Side-chain edits to a minibinder for a DUF3830 family protein

The target was a DUF3830 family protein from Pseudomonadota: MTVTKKERDLLAAYAAVWPQPISRGTDASTLTLTLEIHGFTPFCVRLLDGVAPTITLALLARLPFEGHLIHSAWSGSGVRALEPMDLADVIGHENSTFFPVPGDLCYTVGHAEFTLFYGDASPAMASGRVRESVFGVIEDDLLSFQQACMLTRLSGLRAFKLRFD

The starting minibinder was: MSRRERREAREIRRRAEAIADEIYRLTGGSRDPQARAARKLQRLANEMVEESPDNRRARRYLEALEFALRQIRERLAA

Predicted complex (target, then binder):
Amino acid sequence: MTVTKKERDLLAAYAAVWPQPISRGTDASTLTLTLEIHGFTPFCVRLLDGVAPTITLALLARLPFEGHLIHSAWSGSGVRALEPMDLADVIGHENSTFFPVPGDLCYTVGHAEFTLFYGDASPAMASGRVRESVFGVIEDDLLSFQQACMLTRLSGLRAFKLRFD
Amino acid sequence: MSRRERREAREIRRRAEAIADEIYRLTGGSRDPQARAARKLQRLANEMVEESPDNRRARRYLEALEFALRQIRERLAA
């Protein structure tokens, strides 16, 4: 782990005030992805290819995907890639929800957005409600994942890479 | 690349193509987004064999294609 001491201090200060998010526990396929977020040990993403088959197949054909995570302004504990994740053949929602939970990795159909959720989130903002198609879940090292996401709020955008290898 | 690795590479290419062809036959082919994604994955598996002499990445794409075929068959059987 290569986060700075200042960043660790910010995370500790925030954790003293903000409650721990509720995580999702679900069965998943044996297929996994690797999510690298700068400063953190890579995260294992368990694919939900049984319930989001078109998204996961299209995603696998698009990977690797890399860019910068920024904190969402209006969704609560949500983070998104600044760069579009273009899954052009995906036009329908799969495994969709208006209320993603901690550890959910999502595709926003119609907007080409890669979004991640690390706590309480409600994508019902002034710009309208956003339906998220949940294609993957981080369950291992969830606390570290939440910290990585929170640092986009506390210290700015962070480089990431999503890969299948 | 060893003789064993070249033999495995040929088998991965053949199996990936067979899976993508079967998915095309079972679905709407080029009109079906899963079939189009499966064809892209099959082509990527071919590229990974050429760029990765240990076949590790190509085997991963083949595994994904095998899961996709199983899911399509289960959907059609229901």
């Amino acid at each position: 782990m290569t986060v700075t001491k200042k960043e660790r201090d910010l995370l500790a200060a925030y954790a003293a005030v903000w409650p721990q998010p509720i995580s999702r526990g679900t069965d998943a396929s044996t297929l996994t992805l690797t999510l690298e977020i700068h400063g953190f040990t890579p995260f294992c993403v368990r694919l939900l290819d049984g319930v989001a088959p078109t998204i996961t197949l299209a995603l696998l054909a698009r990977l690797p995907f890399e860019g910068h995570l920024i904190h969402s302004a209006w969704s609560g504990s949500g983070v998104r890639a600044l760069e579009p994740m273009d899954l052009a053949d995906v036009i329908g929602h799969e495994n969709s929800t208006f209320f993603p939970v901690p550890g959910d990795l999502c595709y926003t159909v119609g907007h080409a957005e890669f979004t991640l959720f690390y706590g309480d989130a409600s994508p019902a903002m002034a710009s309208g409600r956003v339906r998220e198609s949940v294609f993957g879940v981080i369950e291992d090292d969830l606390l570290s994942f939440q910290q990585a996401c929170m640092l986009t709020r506390l210290s700015g955008l962070r480089a990431f890479k999503l890969r299948f290898d | 690349m060893s003789r064993r690795e070249r033999r495995e590479a040929r088998e991965i290419r053949r199996r990936a193509e067979a899976i993508a062809d079967e998915i095309y036959r079972l679905t709407g082919g080029s009109r079906d987004p899963q079939a189009r994604a499966a064809r892209k994955l099959q082509r990527l598996a071919n590229e990974m064999v050429e760029e990765s002499p240990d076949n590790r990445r190509a085997r991963r794409y083949l595994e994904a294609l095998e899961f996709a075929l199983r899911q399509i068959r289960e959907r059609l059987a229901a």

Every complex described here was modelled, and every binding outcome was predicted rather than measured.

The first candidate changed the binder's Q to R at position 34 and E to Y at position 63, and predicted binding worsened. On binder helix 2, Q34 had hydrogen-bonded to target T54 and touched L57, while E63 on helix 3 had rested against target L31. The candidate could not be placed reliably on the target, and neither edit could be singled out. The starting design remained the incumbent, the best so far.

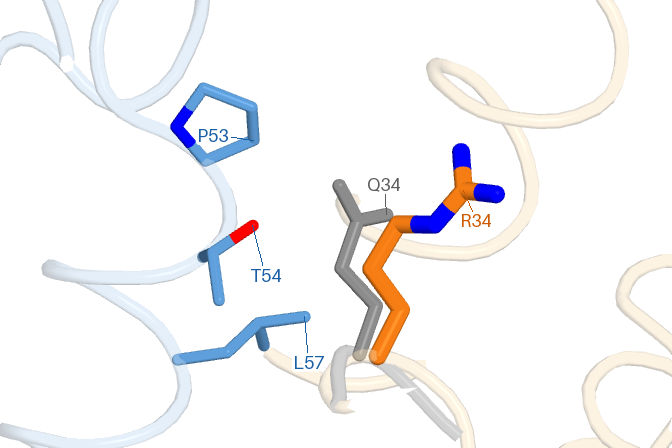
Q to R at position 34, overlaid on the earlier pose, with the old side chain gray, the new one orange and target P53, T54 and L57 blue. Only one of the repeated predictions is pictured each time, with dashes for its possible hydrogen bonds; some don't hold up in repeat predictions, and the text doesn't count them.

A candidate carrying A to I at position 37 underperformed the incumbent in predicted binding. A37, on helix 2, had sat against target L57. No dependable arrangement emerged with isoleucine, whose branched side chain may have been too large for a spot where the helix ran close to the target.

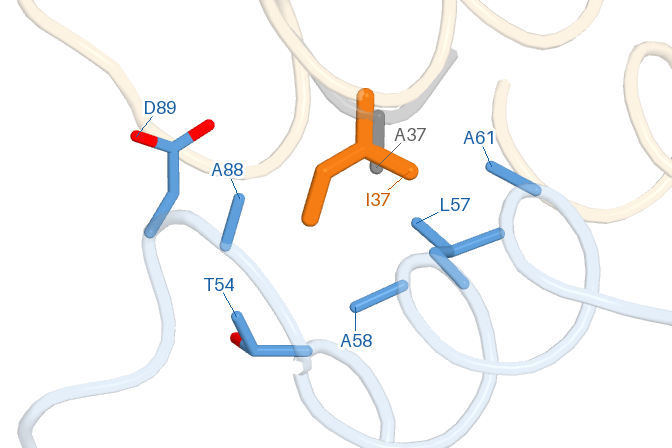
A to I at position 37, with target T54, L57, A58 and A61.

The candidate with A to F at position 37 was predicted to bind less tightly than the incumbent. Its placement was also uncertain. Two larger hydrophobic residues had now fallen short of alanine, suggesting that room beside target L57 was limited.

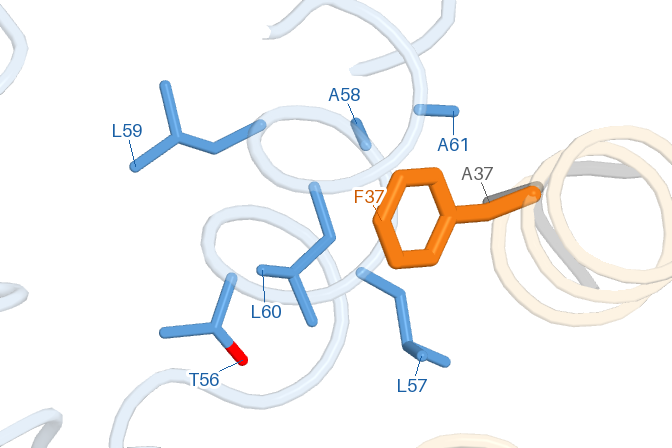
A to F at position 37, overlaid on the earlier pose near target L57, A58 and A61.

Changing R to K at position 36 and R to W at position 60 resulted in a predicted loss of binding. R36, on helix 2, had formed a salt bridge with target D89. R60, on helix 3, had touched target F164 and hydrogen-bonded to the backbone of T32 and D165. Lysine has less reach than arginine and tryptophan has no charge, so either could have disturbed these links, though the new contacts were unresolved.

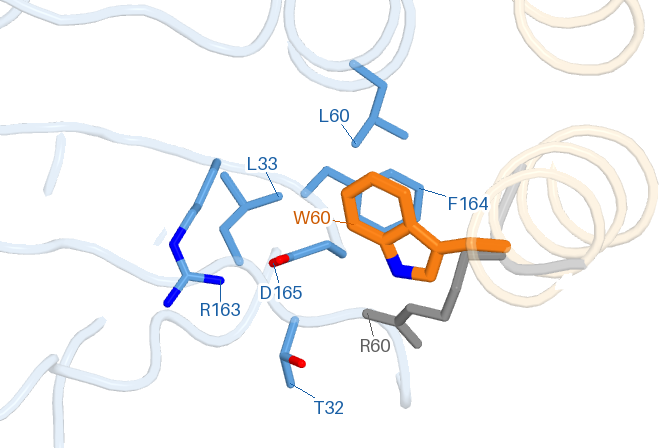
R to W at position 60, overlaid on the earlier pose near target T32, F164 and D165.

With A to S at position 64, the modelled interface was worse than the incumbent's. The methyl group of A64, on helix 3, had lain against target F164. Serine gave no trustworthy complex, perhaps because its hydroxyl was costly to bury beside a nonpolar ring.

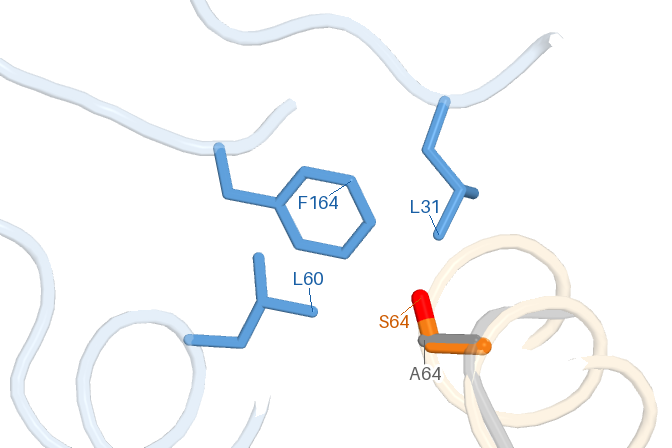
A to S at position 64, overlaid on the earlier pose near target L31, L60 and F164.

The edits L to I at position 41 and A to V at position 64 compromised predicted affinity. L41, on helix 2, had nestled against target L60 and A61, and A64 against target F164. Both replacements branch close to the backbone, which alters packing and suits a helix less well. That was a possible cause, but there was no reliable structure to check it against.

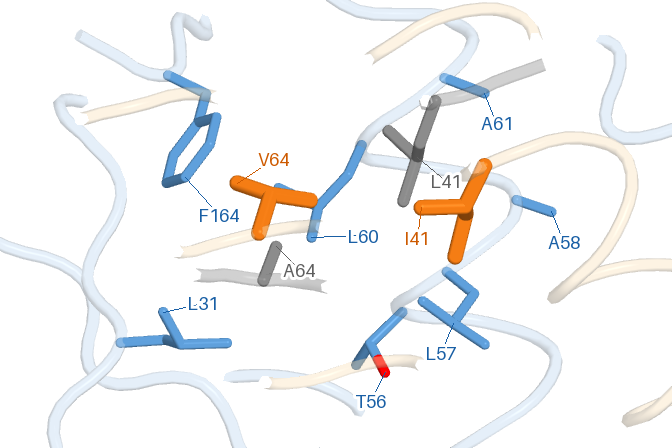
L to I at position 41 and A to V at position 64, overlaid on the earlier pose near target L60, A61 and F164.

With E to K at position 63 and A to K at position 64, computed binding declined. The original residues had touched target L31 and F164, respectively, and the lysines' contacts could not be established. A long, charged residue at 64 plausibly fitted that nonpolar patch poorly, although the charge reversal at 63 could also have mattered.

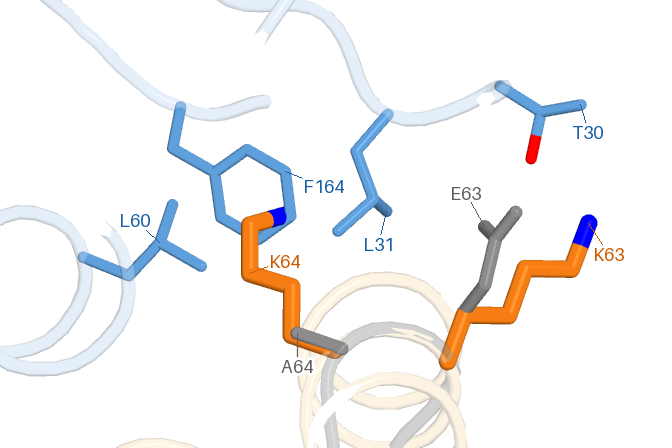
E to K at position 63 and A to K at position 64, overlaid on the earlier pose near target L31 and F164.

The binder carrying K to R at position 40 and L to K at position 44 outperformed the incumbent in predicted binding. On helix 2, R40 kept the salt bridge that lysine had made with target D89. Position 44 traded contact with target A61 for a hydrogen bond to the backbone of L63, the kind a lysine amine can offer an exposed carbonyl. Elsewhere, Q34 met target P53, while P33 lost target T54 and L41 lost target A61. Both edits were carried forward in the new incumbent.

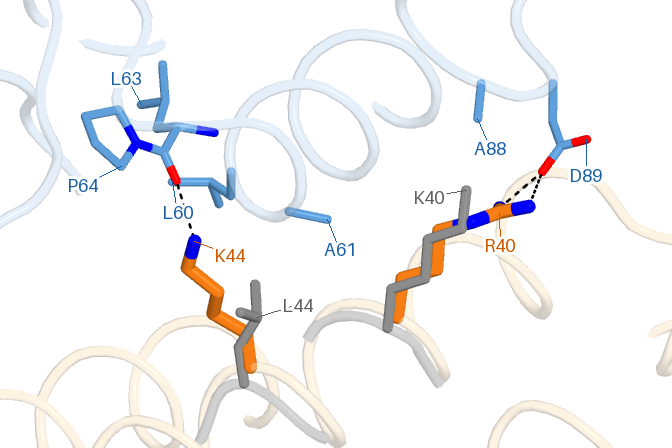
K to R at position 40 and L to K at position 44, with target A61, L63 and D89.

The candidate with R to L at position 57 and R to K at position 60 was predicted to bind far less tightly than the incumbent. R57, on helix 3, had formed a salt bridge with target D165, and R60 had leaned on target F164 and D165. Leucine cannot pair with an acid, which may have contributed, but the model settled on no convincing complex.

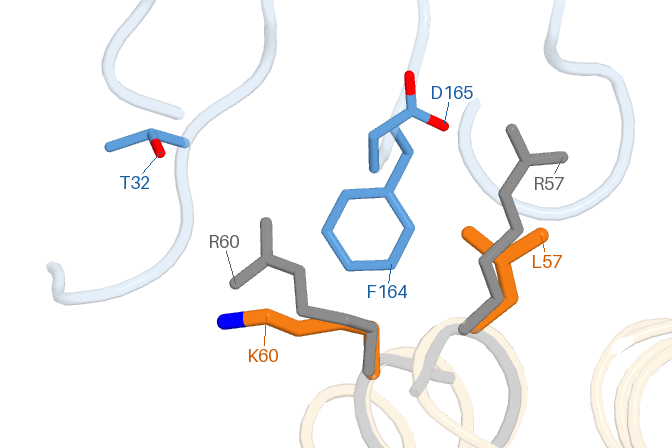
R to L at position 57 and R to K at position 60, overlaid on the earlier pose near target T32, F164 and D165.

Taking on A to S at position 37 and K to L at position 44 left predicted binding about unchanged. Serine, still small, kept alanine's contact with target L57. Leucine gave up the backbone bond to target L63 and returned to A61. Binder P33 and L41 regained their lost contacts, while the R57 salt bridge disappeared, so gains and losses may have cancelled. Neither edit was kept.

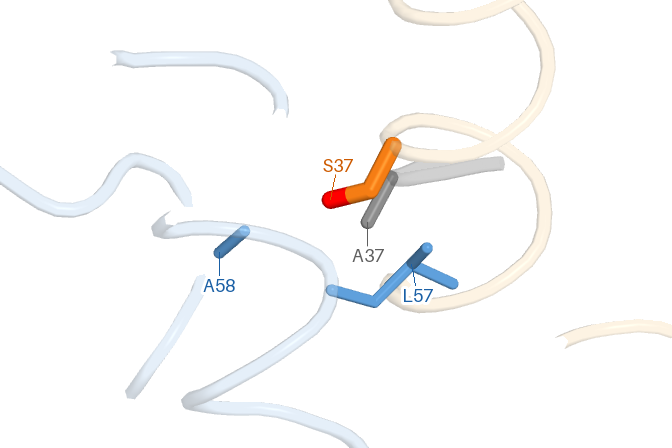
A to S at position 37, with target L57 and A58.

For R to M at position 36 and R to V at position 60, the computed interface was far worse than the incumbent's. The arginines had met target D89 and D165, respectively, and the candidate had no well-defined position on the target. Removing positive charge opposite two acidic residues was a likely cause, though each edit's share was unknown.

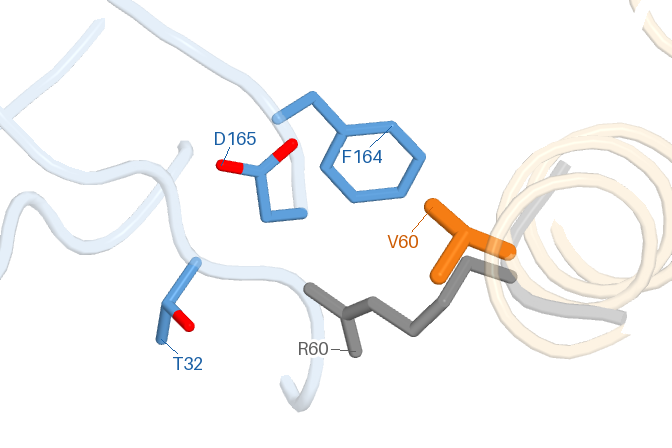
R to V at position 60, overlaid on the earlier pose near target T32, F164 and D165.

The edits R to K at position 60 and A to M at position 68 greatly boosted predicted affinity. K60 lay against target F164 and D165, as arginine had. Farther along helix 3, A68 had reached only target L57, whereas methionine also extended to L31, D49, P53 and T56. Helix 2 contacts shifted too: P33, A37 and A38 picked up target I91, A58 and L57, respectively, and Q34 lost its bond to target T54 and its contact with L57. Filling spare room at 68 was a plausible explanation, but the edits were not separated. This candidate became the incumbent.

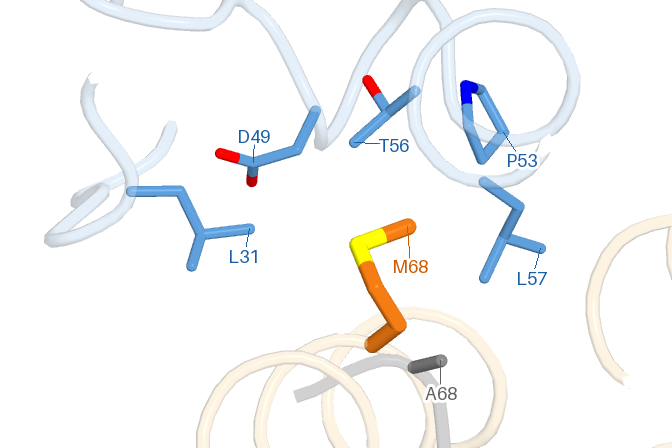
A to M at position 68, with target L31, D49, P53, T56 and L57.

With A to L at position 38 and Y to V at position 61, predicted binding fell sharply. A38 had been next to target L57, and Y61, on helix 3, against target F164. Leucine may have crowded the first site, or valine may have failed to replace an aromatic contact at the second. The modelled complex was too uncertain to tell.

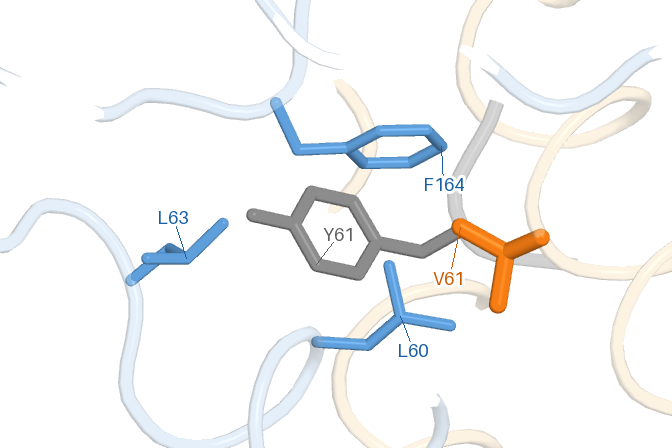
Y to V at position 61, with target L60, L63 and F164.

A candidate carrying Q to G at position 34 and M to L at position 68 fell far behind the incumbent in predicted binding. Glutamine had rested on target P53, whereas glycine only grazed T54 and L57. Leucine kept target L31, T56 and L57 but missed D49 and P53. Binder Q71 also lost its hydrogen bond to target D49, although the R57 salt bridge returned. Thinner contact around target D49 and P53, or glycine's tendency to loosen helices, could have been responsible.

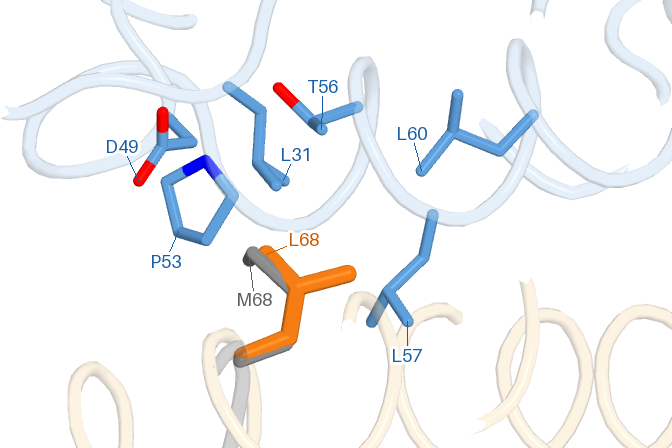
M to L at position 68, with target L31, D49, P53, T56 and L57.

The candidate with M to Q at position 68 was predicted to bind more tightly than the incumbent, and replaced it. Glutamine stayed against target P53 and L57, let go of L31 and T56, and hydrogen-bonded to the backbone of D49. Binder K44 added bonds to the backbone of target L60 and A61, and F67 exchanged target L31 for A28, while binder A38 and A64 lost their contacts. This lone edit suggested that a polar tip with similar reach suited the site better than hydrophobic bulk alone.

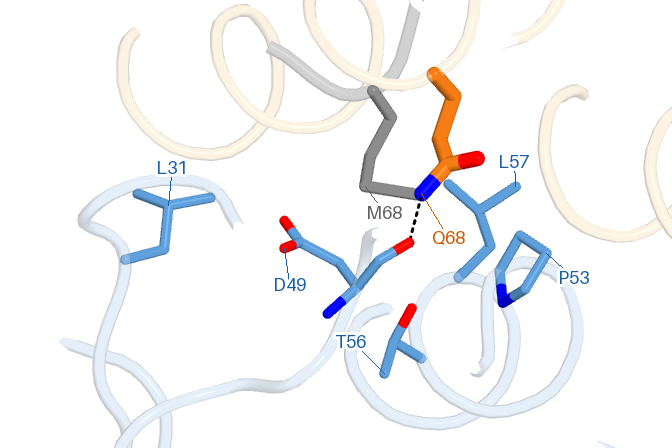
M to Q at position 68, with target L31, D49, P53, T56 and L57.

That candidate was the best overall, with a confidently modelled interface and far better predicted binding than the start. It carried K to R at position 40, L to K at position 44, R to K at position 60 and A to Q at position 68.

Its sequence was: MSRRERREAREIRRRAEAIADEIYRLTGGSRDPQARAARRLQRKANEMVEESPDNRRARKYLEALEFQLRQIRERLAA

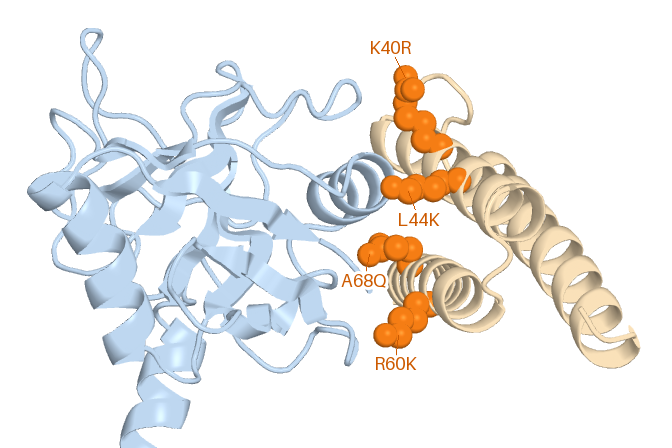
The whole final complex, with the target pale blue, the binder pale orange and side chains that differ from the start as orange spheres.

The predictions favored a binder that combined close nonpolar packing with salt bridges and hydrogen bonds to the target's backbone. On helix 2, that meant arginines at 36 and 40 facing target D89, a small residue at 37 beside target L57, leucine at 41 against target L60 and A61, and lysine at 44 reaching the backbone of target L60, A61 and L63. On helix 3, it meant basic residues at 57 and 60 near target F164 and D165, an aromatic ring at 61 against target F164, and another at 67 against the target loops bearing A28 and D49. Position 68 did best with glutamine, long enough to touch target P53 and L57 and able to bond to the backbone of D49.

The predictions disfavored bulk at 37 and serine in place of alanine at 64. Less certainly, since the evidence came from paired edits, they also argued against enlarging 38 or 64, putting glycine at 34, removing the ring at 61, or stripping positive charge from 36, 57 and 60.